The target is a 4'-phosphopantetheinyl transferase family protein from Aeromonas, possibly a single domain of it. The site is mostly helical, with a hydrophobic patch bordered by acidic residues and an aromatic-rich loop.

Target sequence: GVALCAVRPGKGGLGLDLEAWLEEAQARTLWPGIVDEEEWERLAAGAATAGLTLAEGLTLVFSAKESLFKALYPRVGRYFDFLDARWLAMTTQTLTLELKTPLTPALPARWRATLHWQALPGGVISLLAL

Starting nanobody: QVQLQESGGGLVQPGGSLRLSCAASGFTFSDYSMYWVRQAPEKGLEWVSTIYGDGGTKYYKDSVKGRFTVSRDNAKNTLYLQMNSLKPEDAAQYYCATFVRGGGRYQYYRGQGTQVTVSS

The predicted pose of the binder on its target:
Amino acid sequence: GVALCAVRPGKGGLGLDLEAWLEEAQARTLWPGIVDEEEWERLAAGAATAGLTLAEGLTLVFSAKESLFKALYPRVGRYFDFLDARWLAMTTQTLTLELKTPLTPALPARWRATLHWQALPGGVISLLAL
Amino acid sequence: QVQLQESGGGLVQPGGSLRLSCAASGFTFSDYSMYWVRQAPEKGLEWVSTIYGDGGTKYYKDSVKGRFTVSRDNAKNTLYLQMNSLKPEDAAQYYCATFVRGGGRYQYYRGQGTQVTVSS
Repeated sequence: GVALCAVRPGKGGLGLDLEAWLEEAQARTLWPGIVDEEEWERLAAGAATAGLTLAEGLTLVFSAKESLFKALYPRVGRYFDFLDARWLAMTTQTLTLELKTPLTPALPARWRATLHWQALPGGVISLLAL
Repeated sequence: QVQLQESGGGLVQPGGSLRLSCAASGFTFSDYSMYWVRQAPEKGLEWVSTIYGDGGTKYYKDSVKGRFTVSRDNAKNTLYLQMNSLKPEDAAQYYCATFVRGGGRYQYYRGQGTQVTVSS
């Protein structure tokens, strides 16, 4: 496996994630566990604006939600799942996520985070520094 | 090790009812959303229903709203799908599924499925 290391600036949570691109058949199988129906219906268009296929877009959302979990887990102290957040906006360099449910009093529903991402050969890396 | 085992499928007439069960083990069931998905022959996988870990939030595909009810018993680690007013279009292999965090990442699990056949 690949080891990932990032130096945190000491402000908030840090999340970093690297994922291999999903194949189309995988995306059609896995999407209900990663995104809700509204997110899925918008995903092809959102991915296209970022220069990605539908399967690559789902991979990016998966990676971004993993990075969100890693950044927030030290403050939340419990698991929360992919469907506790939804993707709102996607550009060629960023992806914005929104919480669908409160996780703590300081992390209410509709709280938003913008992650940076970059395509690599074979996959995507995403980063959230809070 | 995460395991999901569906049961309760069978042959019913149009308009009939079935209750599917999904026994879950190997993870803290109440922490994770659960999904029902189905696949008819030569069709892609189709999402049917979602239920959040605490059982409070539920979603349904439009074509099953009002006929299907998803529920869970977190004390028994069991997910259910009550299917009423079954139609020939509901015939499919039904699977329960989830993403569970282990080994530092979420991993996808799906059971082997249970067959629902609606006679025409």

All structures and outcomes here were computed, and none was checked at the bench. Numbering is sequential along each chain and follows no antibody scheme.

## Round 1: Y32D

The binder's Tyr32, in CDR1, only grazed the target's Tyr79. With aspartate there, predicted binding was weaker. The variant could not be placed reliably, but an added negative charge near the target's Asp81 may have been unfavorable.

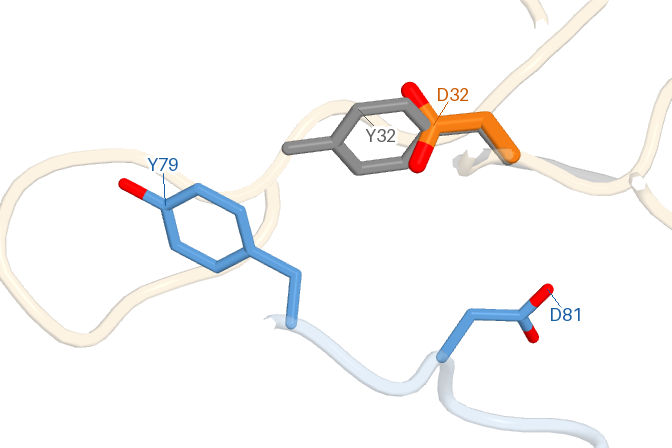
Y32D laid onto the earlier pose, with the old side chain gray, the new one orange, and target residues Tyr79 and Asp81 blue. Each close-up shows one of several predicted models, with close polar atoms joined by dashes; only those that persist from model to model count as bonds in the text.

## Round 2: Y35G and F99Y

Tyr35 in CDR1 lay against the target's Pro32, Gly33 and Leu83, while Phe99 in CDR3 covered the hydrophobic patch of Leu30, Gly33, Ile34, Phe62 and Phe82. Mutating both weakened predicted binding and left the pose uncertain. Either the lost ring at 35 or a hydroxyl pushed into the patch could have been responsible.

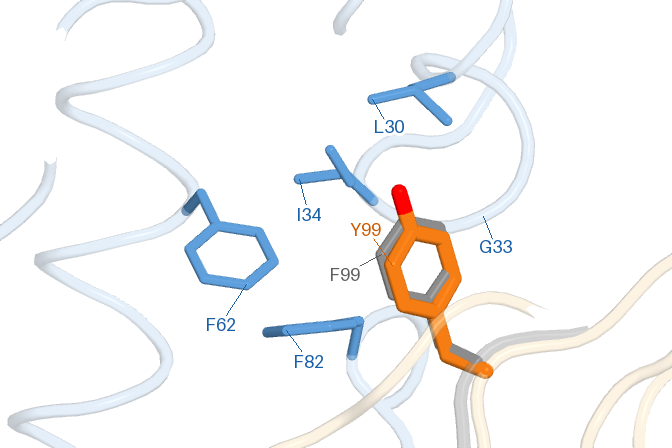
F99Y among target residues Leu30, Gly33, Ile34, Phe62 and Phe82.

## Round 3: S33N

Ser33 in CDR1 hydrogen-bonded to the target's Asp81 through both backbone and side chain. Asparagine gave weaker predicted binding. No dependable pose emerged, though the longer amide plausibly fitted this close pairing poorly.

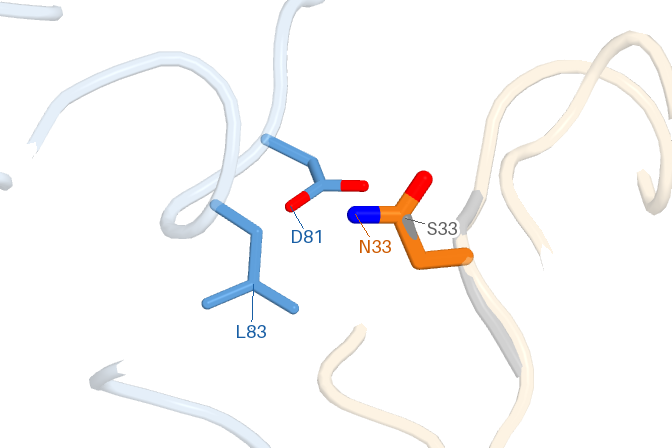
S33N overlaid on the earlier pose, beside target residues Asp81 and Leu83.

## Round 4: R101F

Arg101 in CDR3 formed a salt bridge with the target's Glu66 and leaned on Phe69 and Tyr79. Predicted binding fell with phenylalanine. Its placement was unclear, but a neutral ring cannot form that salt bridge, which probably mattered.

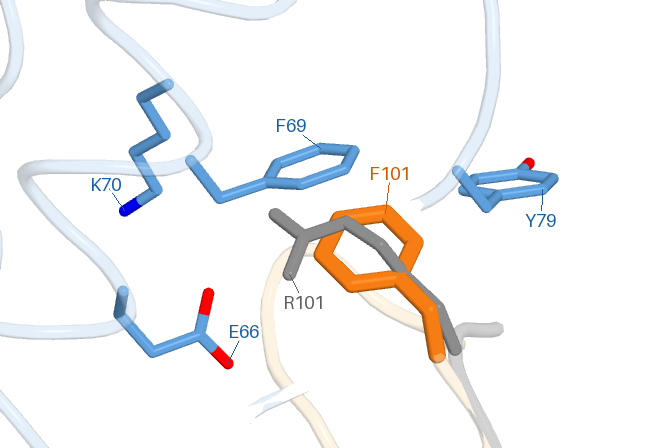
R101F on the earlier pose, with target residues Glu66, Phe69 and Tyr79.

## Round 5: S33R

Ser33, the partner of the target's Asp81, was next changed to arginine. The result was weaker predicted binding, without a trustworthy pose. Together with S33N, this suggested that small size mattered more here than complementary charge.

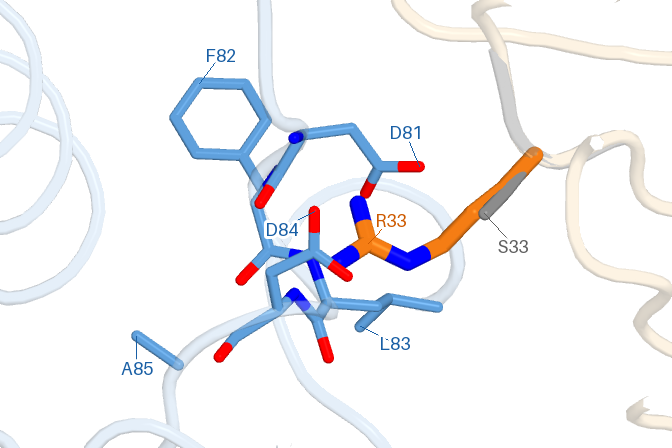
S33R superimposed on the earlier pose, near target residues Asp81, Leu83 and Asp84.

## Round 6: Y35D and R101F

This pair replaced Tyr35, which touched the target's Pro32, Gly33 and Leu83, and Arg101, which paired with its Glu66. Binding was predicted to be weaker, and the complex was poorly defined. R101F had already hurt alone, so the effect of Asp35 could not be separated.

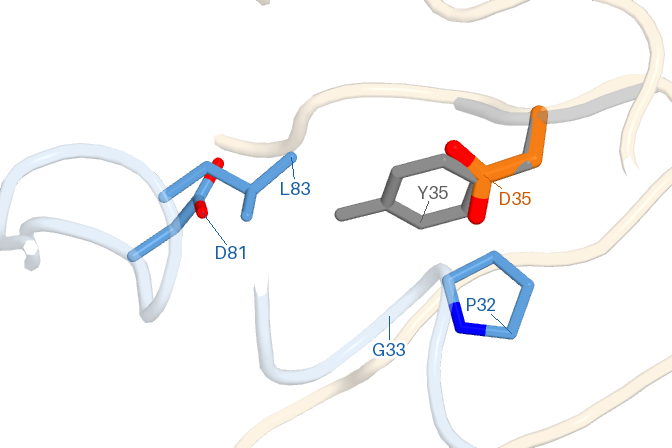
Y35D on the earlier pose, facing target residues Pro32, Gly33 and Leu83.

## Round 7: R105Q

Arg105 in CDR3 made only glancing contact with the target's Glu66. Glutamine weakened predicted binding, so the starting nanobody remained the best design so far. The variant had no reliable pose, and so slight a contact explains little, although longer-range attraction to this acidic area may have been lost.

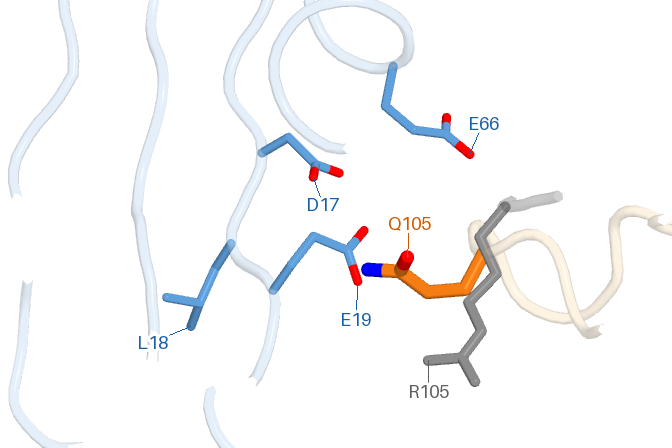
R105Q near target residues Asp17, Glu19 and Glu66.

## Round 8: F99M

The binder's Phe99, on the hydrophobic patch, became methionine. Predicted binding was stronger, and the mutation was carried forward. Met99 touched just the target's Gly33 and Phe62, so broader contact was not the explanation. A flexible nonpolar chain may have settled in more easily than phenylalanine or tyrosine.

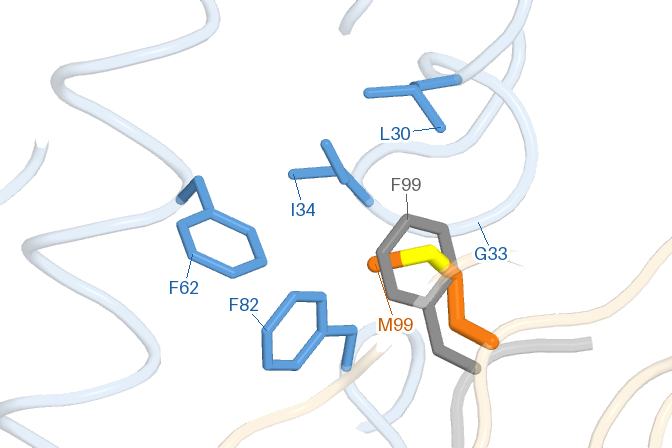
F99M with target residues Leu30, Gly33, Ile34, Phe62 and Phe82.

## Round 9: Y52L

Tyr52 in CDR2 rested on the target's Leu83 and hydrogen-bonded to that residue's backbone and to Lys100. In the Met99 design, leucine made predicted binding much weaker, with no convincing pose. Leucine's side chain cannot make those bonds, and this version of the binder may have depended on them.

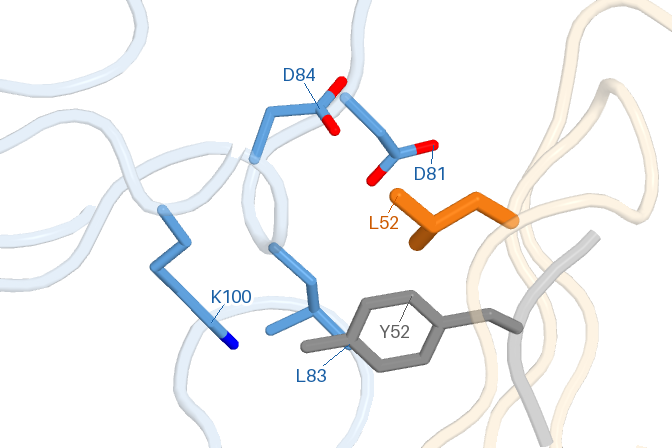
Y52L beside target residues Asp81, Leu83 and Lys100.

## Round 10: Y59R

Tyr59 in CDR2 brushed the target's Lys100. Predicted binding dropped sharply with arginine. The geometry was uncertain, but repulsion between the two positive side chains is a reasonable guess.

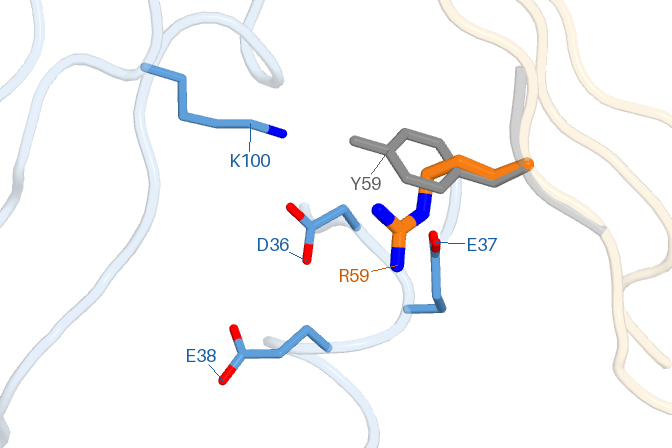
Y59R laid onto the earlier pose, near target residues Asp36, Glu37 and Lys100.

## Round 11: Y108Q

Tyr108 in CDR3 sat against the target's Thr29 and Leu30. Swapping it for glutamine left predicted binding weaker than in the best design so far. Gln108 touched Leu30 and hydrogen-bonded to its backbone, and the binder's Lys61 gained a salt bridge to the target's Glu37. These apparently did not make up for the ring's packing.

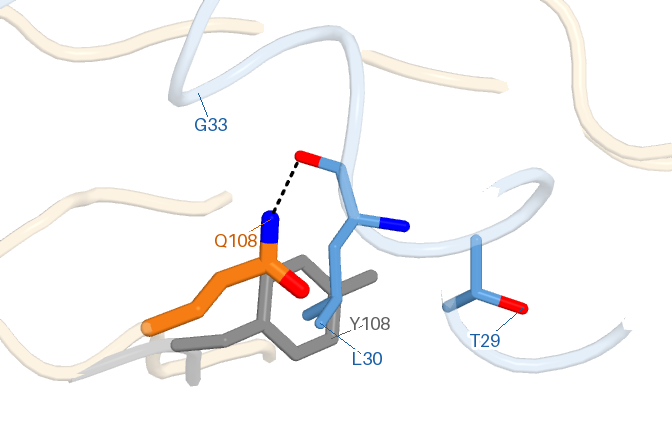
Y108Q next to target residues Thr29, Leu30 and Gly33.

## Round 12: Y106P and Y108Q

In the Met99 design, Tyr106 in CDR3 contacted the target's Phe62 and Phe82, and hydrogen-bonded to the Phe80 backbone and, through its own backbone, to Glu66. It became proline, while Tyr108, on the target's Thr29 and Leu30, again became glutamine. Predicted binding was much stronger, and both mutations were kept.

Pro106 nestled against the target's Leu22 and Phe62, and Gln108 hydrogen-bonded to the Thr29 backbone. The binder's Met99 now reached Leu30 and Ile34 in the patch, and its Tyr32 settled against the target's Tyr79. Since Y108Q alone had hurt, proline made the difference, at least alongside Gln108. Its compact, rigid ring may have reshaped CDR3 and let its neighbors sit closer.

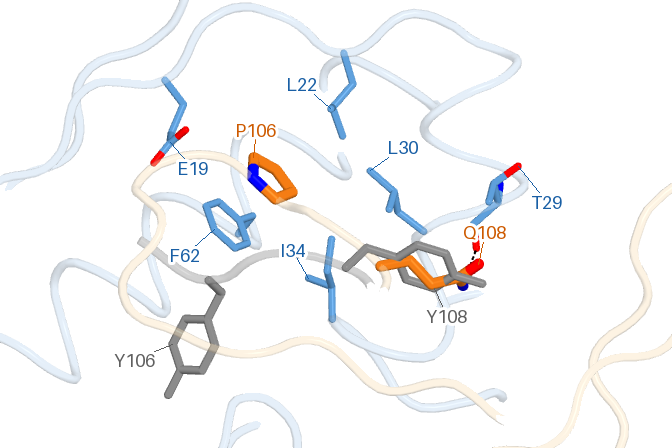
Y106P and Y108Q, with the old binder laid onto the new pose, near target residues Leu22, Thr29, Leu30 and Phe62.

## Round 13: Y52L

Tyr52 still touched the target's Leu83 and hydrogen-bonded to its backbone and to Lys100. Leucine, now tried with Pro106 and Gln108 present, strengthened predicted binding and joined the best design so far. Leu52 kept the Leu83 contact, while the binder's Tyr59 gained a hydrogen bond to Lys100. The contrast with round 9 suggests that the altered CDR3 made Tyr52's bonds dispensable.

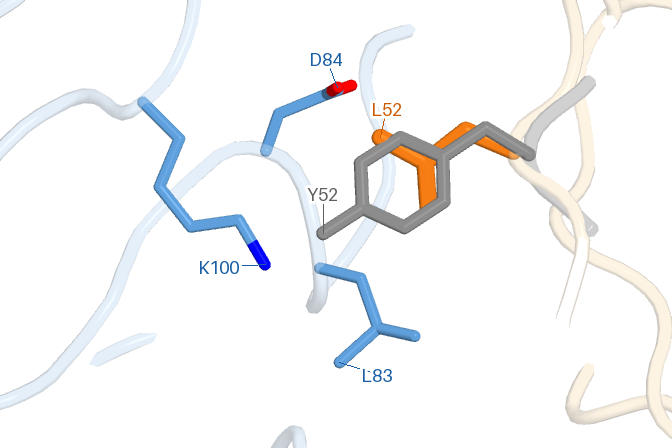
Y52L with target residues Leu83, Asp84 and Lys100.

## Round 14: P106F

Pro106 by now touched the target's Leu22, Leu30 and Phe62. Far weaker predicted binding followed its replacement with phenylalanine. Phe106 kept those partners and added Ile34, and the binder's Gln108 reached Leu30, but its Tyr32 lost contact with the target's Tyr79. As with tyrosine, a bulky ring here may have changed how the binder sat.

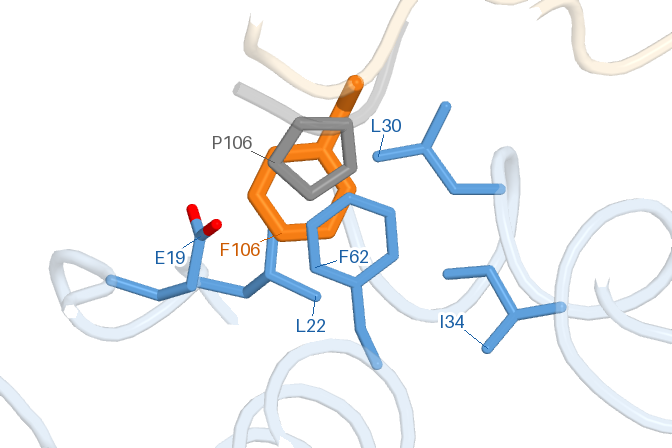
P106F among target residues Leu22, Leu30, Ile34 and Phe62.

## Round 15: S33T

Ser33 held its hydrogen bonds to the target's Asp81 and also touched Leu83. Threonine left predicted binding essentially unchanged, so serine stayed. Thr33 lost the Leu83 contact but preserved the Asp81 bonds, which probably mattered most.

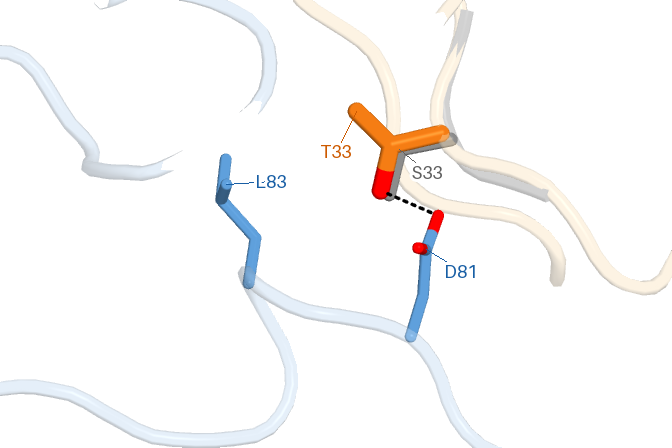
S33T beside target residues Asp81 and Leu83.

## What the predictions favor

The best design overall carried Y52L, F99M, Y106P and Y108Q. It had a confidently modelled interface and much stronger predicted binding than the start.

Final sequence: QVQLQESGGGLVQPGGSLRLSCAASGFTFSDYSMYWVRQAPEKGLEWVSTILGDGGTKYYKDSVKGRFTVSRDNAKNTLYLQMNSLKPEDAAQYYCATMVRGGGRPQQYRGQGTQVTVSS

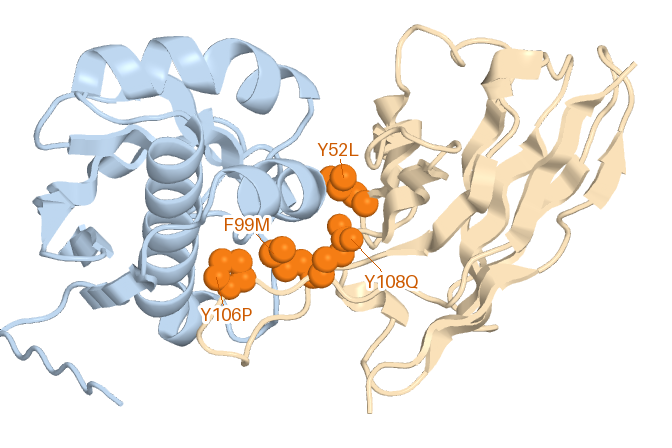
The final complex, with the target pale blue, the binder pale orange and the side chains that differ from the start as orange spheres.

On the target's hydrophobic patch, the predictions favor flexible methionine at binder position 99 and compact proline at 106 over aromatic rings. Around it, they favor a small hydroxyl side chain at 33 for the target's Asp81, and arginine at 101 for its Glu66 and nearby aromatics. The binder's Tyr35 and framework Trp47 cover the helix around the target's Pro32, though neither was varied alone.

Leu52 and Gln108 were favored only in designs containing Pro106, so they should not be assumed to transfer separately. The binder changes to avoid, by these predictions, are an acid at 32, larger residues such as asparagine or arginine at 33, arginine at 59 beside the target's Lys100, and removal of the positive charge at 101 or 105.